Scientist: The target is 50S ribosomal protein L19: MAKRGHIHDFTGQEIREGDTLVYAARRGNSVRMVEAVVLRTYTENYKGRVLPMLKVKPTGNESGWVKRATFRVETVAAEHVAVTVPAEVPAGV

The starting minibinder is: SREEHRRIVRQIIRAAREQAEAEGGSDEARKRAFLKAFVTVIRRLALRGVSAKDTARLFIEVMREQ

Folding the sequences together gives this model.
Amino acid sequence: MAKRGHIHDFTGQEIREGDTLVYAARRGNSVRMVEAVVLRTYTENYKGRVLPMLKVKPTGNESGWVKRATFRVETVAAEHVAVTVPAEVPAGV
Amino acid sequence: SREEHRRIVRQIIRAAREQAEAEGGSDEARKRAFLKAFVTVIRRLALRGVSAKDTARLFIEVMREQ
């Protein structure tokens, strides 16, 4: 069950640390779809609105043609992600 | 089959590109269209027994083809 203050993805699925997801990012005049693992979830206050945000670590599996040697932790908005593999550890228990 | 799954993904991605252009081609329209396409593909291939993990990899692979 979702707990108070939890962040949800584009489809309403809860996002938890350790989840694998795909996020959409701008790439020129196109979209780059990037697989990543959730490291942290948090919220940001911006002009009185609560913005759900994530710190994620890309796995290296992405739609771009350029292969990057390393991927640093990225900040993405929860509205731009979709969870693909929930973490195996049960939530809160 | 793998080839049938690729055809499904290709068709849905094509529709997402068209939808984004129809909505004005902004960065937000593109992100929304491709996320909707991604979720649609996951749902369609789940009915065929394909895991979300494998589906995500296939989606990304087809995206590289454009």

All structures and outcomes here are computed predictions, untested by experiment. What do the binder substitutions Asp27Leu and Ala52Gly do?

Colleague: Predicted affinity decreases. In binder helix 2, Leu27 still touches target Arg26 but cannot keep aspartate's salt bridge. In helix 3, Gly52 hardly reaches target Thr84, where alanine rested. Either loss could matter, and the start remains the incumbent.

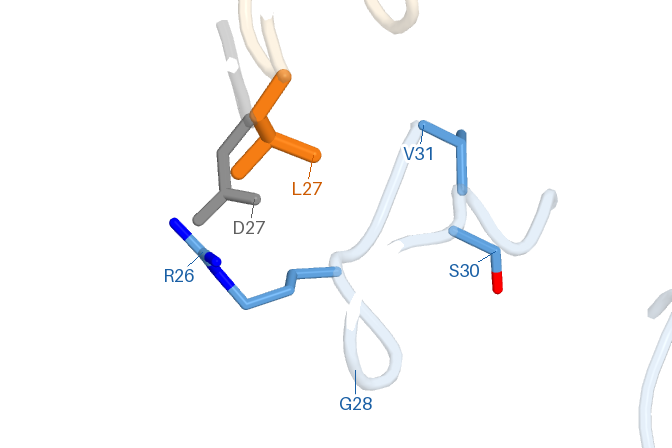
Asp27Leu near target Arg26, Ser30 and Val31, with the old side chain gray, the new one orange and target residues blue. Only one of the repeated predictions is pictured each time, with dashes for its possible hydrogen bonds; the text goes by what most predictions agree on, which may be fewer bonds.

Scientist: What about Lys31Met with Arg57His?

Colleague: This mutant is superior by the score and becomes the incumbent. Met31, in helix 2, keeps lysine's contacts with target Ala24, Ala25 and His80 and adds Arg26, perhaps easier to approach without a positive charge. In helix 3, His57 hydrogen-bonds to target Glu35 and rests against Asn61, both of which arginine only grazed. The two contributions cannot be separated.

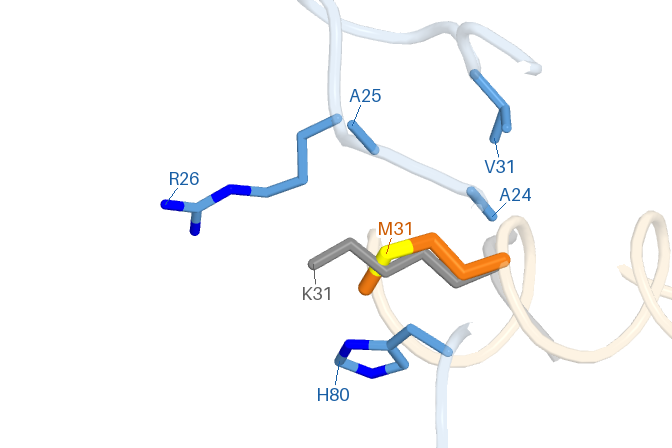
Lys31Met beside target Ala24, Ala25, Arg26 and His80.

Scientist: How do Glu28Ser, Phe59Val and Arg64His fare?

Colleague: They are predicted to weaken binding greatly. In the incumbent, Glu28 hydrogen-bonds to target His80, Phe59 covers target Met33, and Arg64 hydrogen-bonds to target Asn61 and the Glu62 backbone. Shorter side chains may fall short of these partners, but the mutant cannot be placed reliably.

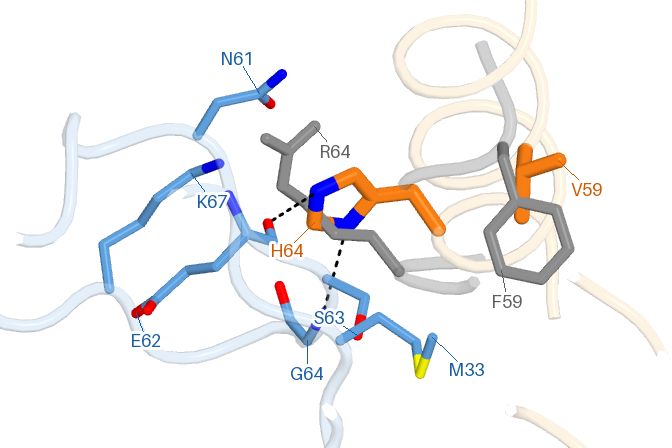
Arg64His and Phe59Val with target Met33, Asn61, Glu62 and Ser63.

Scientist: And Leu35Phe with Ala52Gly?

Colleague: Predicted affinity decreases sharply. Binder Leu35 sits among target Phe10, Ala24, His80 and Val81, while binder Ala52 now just brushes target Thr84. The mutant's position is uncertain, so contacts cannot say which substitution is responsible.

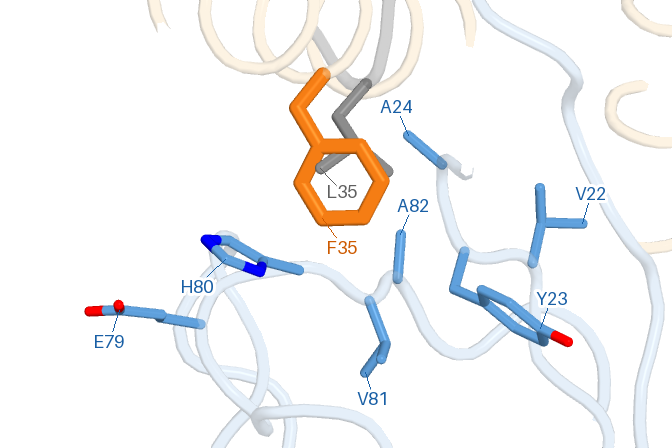
Leu35Phe among target Tyr23, Ala24, His80 and Val81.

Scientist: What happens with Asp27Leu, Leu35Phe and Ile42Leu?

Colleague: Predicted affinity increases, and all three are carried forward. Leu27 trades the salt bridge for packing across target Arg26, Ser30 and Val31. The larger Phe35 keeps target Phe10, His80 and Val81, leaves Ala24, and reaches Tyr23 and Ala82. Binder position 42 stays marginal, while binder Glu28 loses both its hydrogen bond to target His80 and its closeness to the like-charged Glu79. Asp27Leu and Leu35Phe each fared poorly alongside Ala52Gly, so glycine, which tends to destabilize helices, may have been the problem, though the backgrounds also differ.

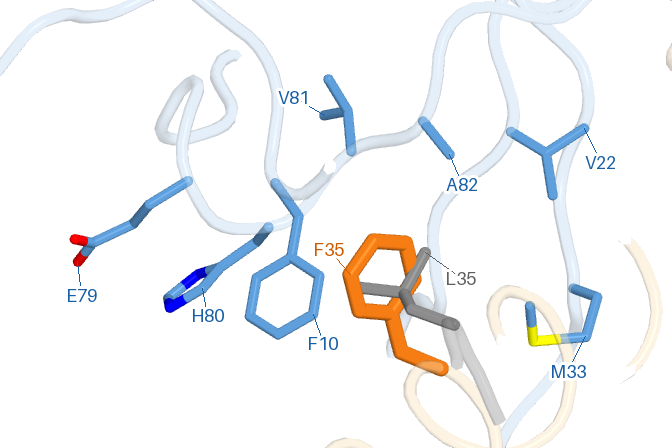
Leu35Phe with target Phe10, His80, Val81 and Ala82.

Scientist: What if Met31Lys and His57Arg restore those starting residues?

Colleague: That mutant is far inferior by the score. It gives up Met31, which lies against target Ala24, Ala25 and Val31, and His57, which bonds to target Glu35. No dependable pose emerges, but the result again supports the pair without separating them.

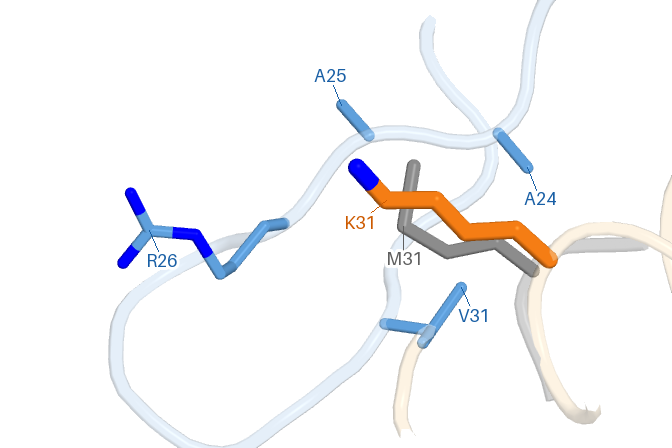
Met31Lys, overlaid on the incumbent's pose, near target Ala24, Ala25 and Val31.

Scientist: How about Phe35Leu, Val39Leu and Arg64Trp?

Colleague: Binding is predicted to weaken considerably. Leu35 regains target Ala24 but loses Tyr23 and Ala82, while Leu39 keeps valine's partners, target Phe10 and Thr11. Trp64 spreads over target Ser63, Gly64, Trp65 and Lys67 and bonds to the Gly64 backbone, but forfeits arginine's hydrogen bonds to target Asn61 and Glu62. Binder Phe38 also leaves target Met33. The new contacts apparently fail to cover the losses.

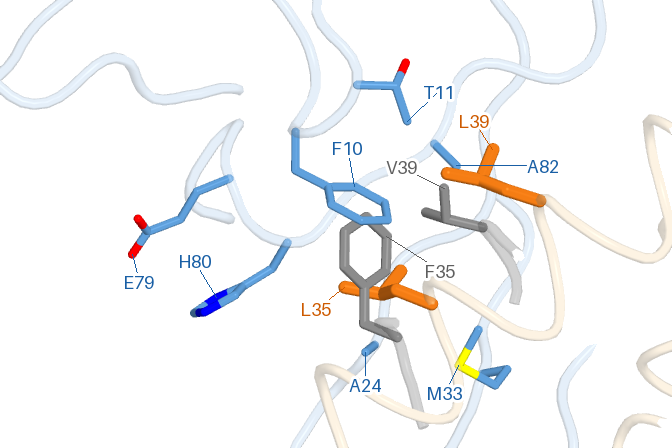
Phe35Leu and Val39Leu with target Phe10, Thr11, Ala24 and His80.

Scientist: What comes of Arg30Lys, Lys53Asn and Met63Trp?

Colleague: A large decrease in predicted affinity. Beforehand, Arg30 skims target Asn29, Ser30 and Val31, Lys53 leans on target Val85, and Met63 meets target Met33 and Ser63. Tryptophan might be too bulky there, but without a trustworthy pose that remains a guess.

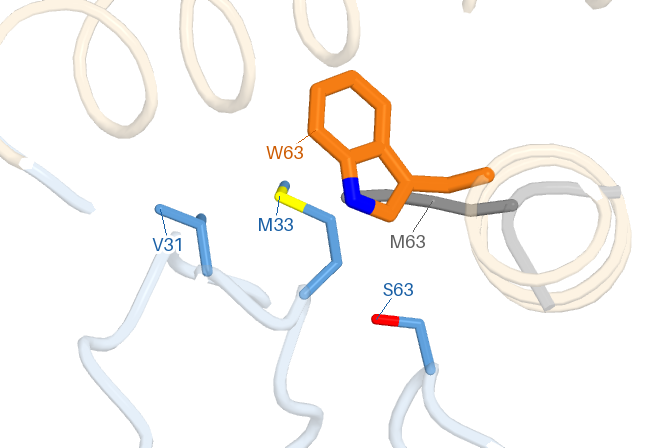
Met63Trp, overlaid on the incumbent's pose, beside target Val31, Met33 and Ser63.

Scientist: And Phe34Val with Lys53Asn?

Colleague: By the score, it is far inferior. Val34 still touches target Val31, and Asn53 still touches target Val85. However, binder Leu27 loses target Ser30 and Val31, and binder Met31 loses target Ala24. Both new residues are smaller and less suited to helices, which may loosen the surrounding packing.

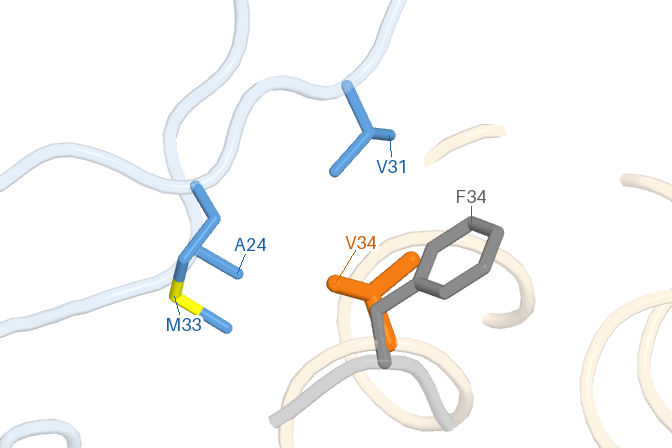
Phe34Val near target Ala24, Val31 and Met33.

Scientist: What does Arg30Lys do alongside Lys36Leu?

Colleague: The pair is predicted to strengthen binding, giving a new incumbent. Lys30 settles against target Val31, which arginine only skimmed. Leu36 reaches target Phe10, whereas lysine had no stable partner, and leucine plausibly suits that aromatic ring. Binder Leu27 shifts from target Val31 to Asn29. Either helix 2 substitution could account for the gain.

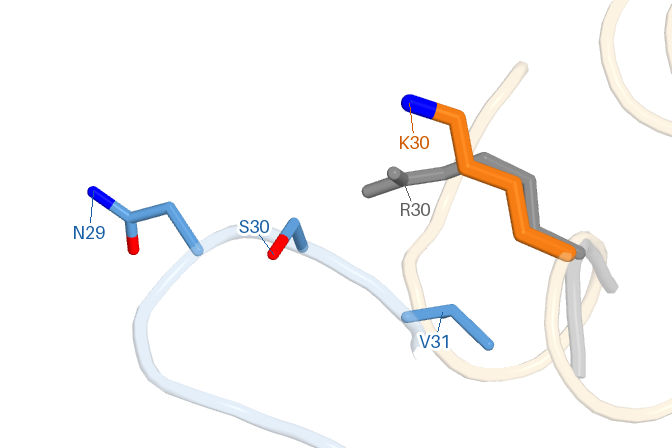
Arg30Lys beside target Asn29, Ser30 and Val31.

Scientist: How does Leu27Ser with Met63Tyr compare?

Colleague: Predicted affinity decreases steeply. The small Ser27 keeps target Arg26 but loses Asn29 and Ser30. Tyr63 retains methionine's partners and adds a hydrogen bond to the target Val31 backbone, while binder Arg64 loses its bond to target Asn61. The losses may outweigh that addition.

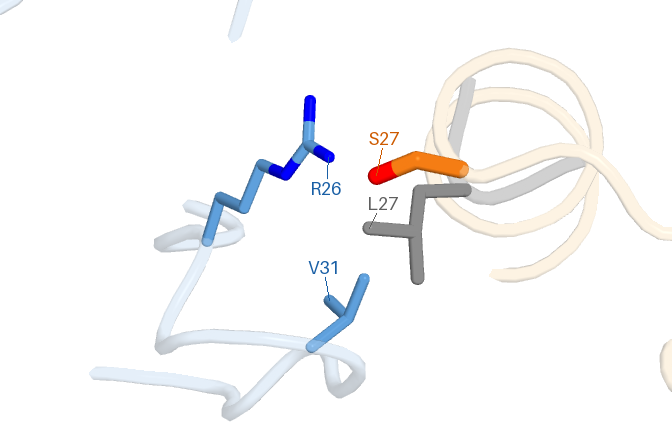
Leu27Ser near target Arg26 and Val31, with the incumbent overlaid on the mutant's pose.

Scientist: What about Met31Ile and Val39Ser?

Colleague: This mutant is markedly inferior by the score. Ile31 holds target Val31 but loses Ala24, and Ser39 holds target Phe10 but loses Thr11. Binder Phe35 and Leu36 also lose target Tyr23 and Phe10, respectively. Branching at one position or polarity at the other may unsettle packing along helix 2.

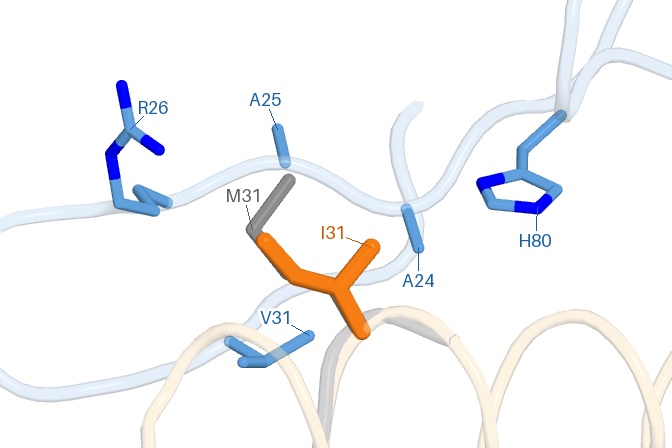
Met31Ile with target Ala24, Ala25 and Val31.

Scientist: And Leu42Lys, Ala52Asn and Phe59Trp?

Colleague: Together they are predicted to weaken binding severely. In the incumbent, Leu42 grazes target Ala82, Ala52 sits against target Thr84, and Phe59 against target Met33. Added charge or bulk may fit these strands poorly, but the mutant's placement is too uncertain to tell.

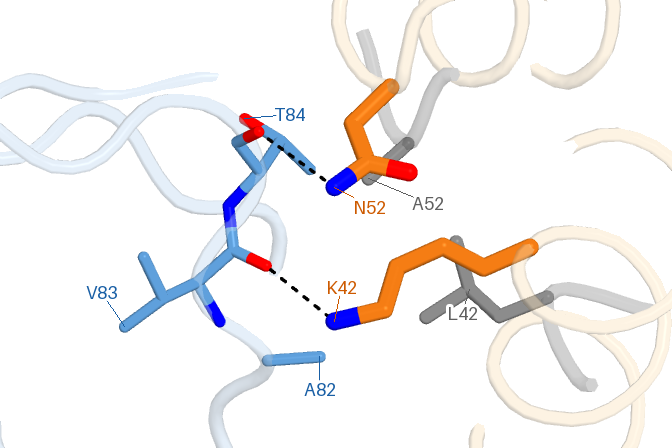
Ala52Asn and Leu42Lys near target Ala82, Val83 and Thr84.

Scientist: What do Met31Glu and Phe34Tyr do?

Colleague: Predicted affinity is essentially unchanged, so the incumbent stays. Glu31 preserves methionine's contacts with target Ala24 and Val31 and hydrogen-bonds to the Arg26 backbone. Tyr34, like phenylalanine, rests on target Val31. This suggests that binder position 31 need not be hydrophobic, at least beside Tyr34.

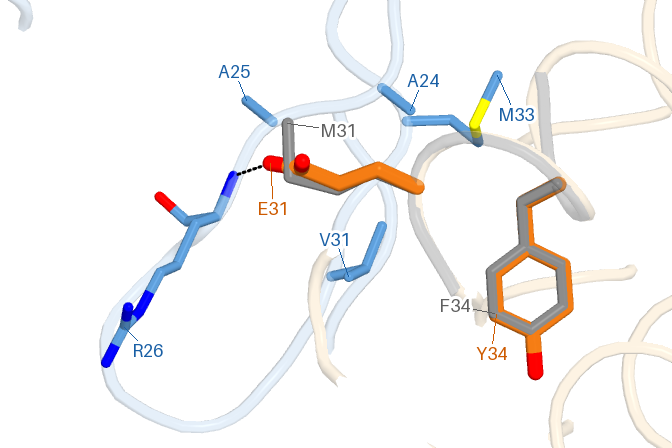
Met31Glu and Phe34Tyr with target Ala24, Arg26 and Val31.

Scientist: How about Val39Phe with Lys53His?

Colleague: Predicted affinity decreases greatly. Phe39 keeps target Phe10 and Thr11, and His53 keeps target Val85. Binder Phe35 loses target Tyr23, while binder His57 gains a hydrogen bond to target Asn61. These modest changes do not explain so large a drop.

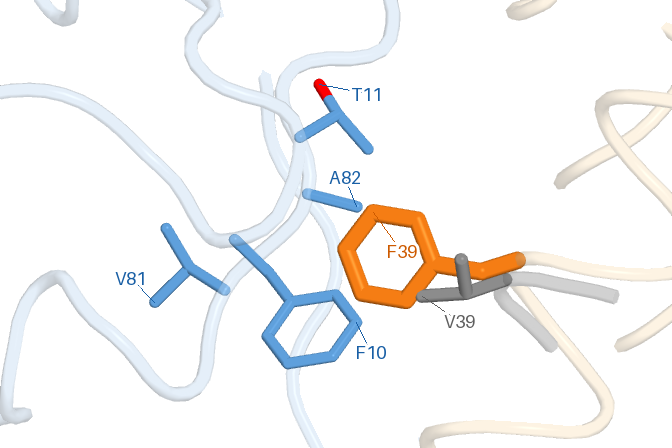
Val39Phe beside target Phe10 and Thr11.

Scientist: What happens with Leu27Lys, Phe38Arg and Glu65Gly?

Colleague: The mutant is far inferior by the score, and its pose is unresolved. Lys27 would bring positive charge near target Arg26, and Arg38 would put a charge where phenylalanine covers the largely nonpolar target Val22, Met33, Ala82 and Thr84. Either could be costly. Binder Glu65 has no consistent target contact to lose.

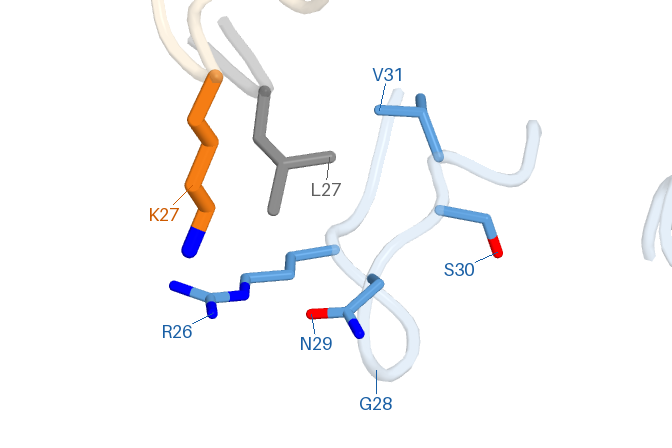
Leu27Lys, overlaid on the incumbent's pose, near target Arg26, Asn29 and Ser30.

Scientist: And Phe38Tyr with Ala52Arg?

Colleague: They are predicted to weaken binding. Tyr38 keeps target Val22, Met33 and Ala82 but loses Thr84. Arg52 retains target Thr84 and adds a salt bridge to Asp9 and hydrogen bonds to Thr11 and the Val83 backbone. Burying a hydroxyl or immobilizing arginine may cost more than those bonds return.

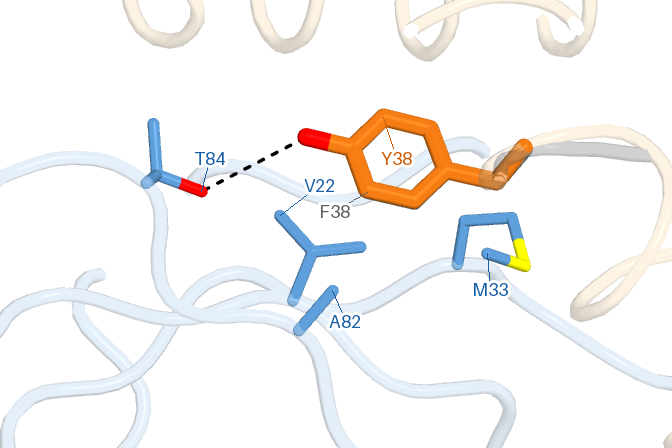
Phe38Tyr among target Val22, Met33, Ala82 and Thr84.

Scientist: How do Leu42His and Phe59Trp fare?

Colleague: Predicted affinity decreases sharply, with no reliable pose to inspect. Leu42 scarcely meets target Ala82, whereas Phe59 lies against target Met33. Tryptophan may crowd that site, but both mutants containing it also alter binder position 42, so the blame is unsettled.

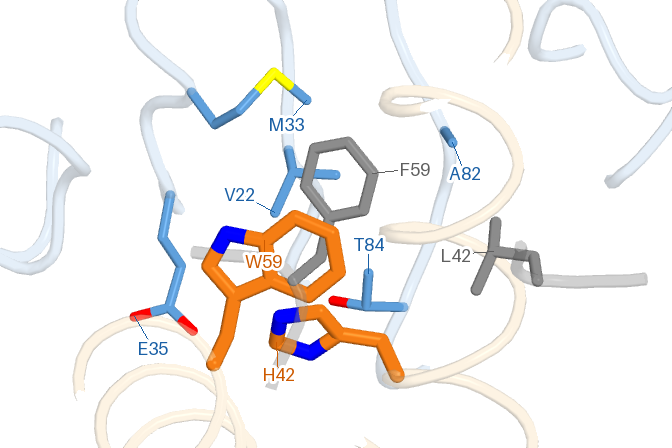
Phe59Trp and Leu42His with target Met33, Ala82 and Thr84.

Scientist: Which design is best overall?

Colleague: The incumbent carrying Asp27Leu, Arg30Lys, Lys31Met, Leu35Phe, Lys36Leu, Ile42Leu and Arg57His. It is far superior to the start by the score, and its interface is confidently predicted. Its sequence is: SREEHRRIVRQIIRAAREQAEAEGGSLEAKMRAFFLAFVTVLRRLALRGVSAKDTAHLFIEVMREQ

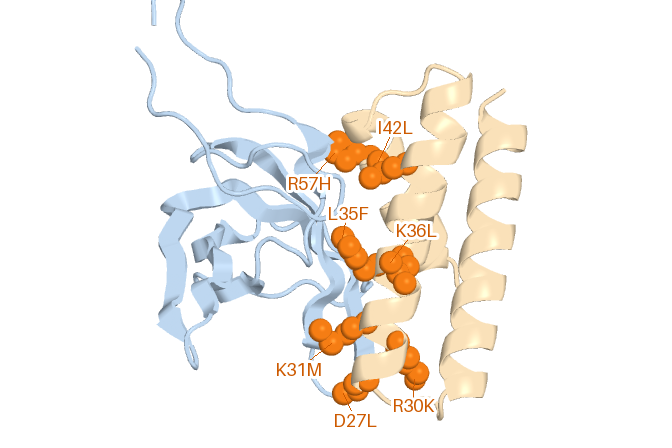
The final complex, with the target pale blue, the binder pale orange and side chains that differ from the start as orange spheres.

Scientist: What does this target want from a binder?

Colleague: The predictions favor a mostly hydrophobic helix 2. Binder Phe35 and Phe38 supply aromatic rings for the surface around target Val22, Tyr23, Met33 and Ala82. Binder Leu36 and Val39 offer aliphatic side chains to target Phe10. Around target Ala24 to Val31, the favored binder residues are leucine at 27, lysine at 30, an aromatic at 34, and a flexible side chain without positive charge at 31.

On helix 3, they favor small Ala52 and Ala56 against target Thr84, the long Lys53 against target Val85, and nonpolar Phe59 and Met63 over target Met33. Binder His57 hydrogen-bonds to target Glu35, while binder Ile60 and Arg64 engage the target loop around Asn61 through packing and hydrogen bonds.

They disfavor mutants with glycine at binder position 52, tryptophan at 59, 63 or 64, polar groups at 38 or 42, or replacements for Val39. Because every mutant combines substitutions, these preferences are inferences. Above all, avoid trading established packing for extra hydrogen bonds, since several mutants gain such bonds and still lose predicted affinity.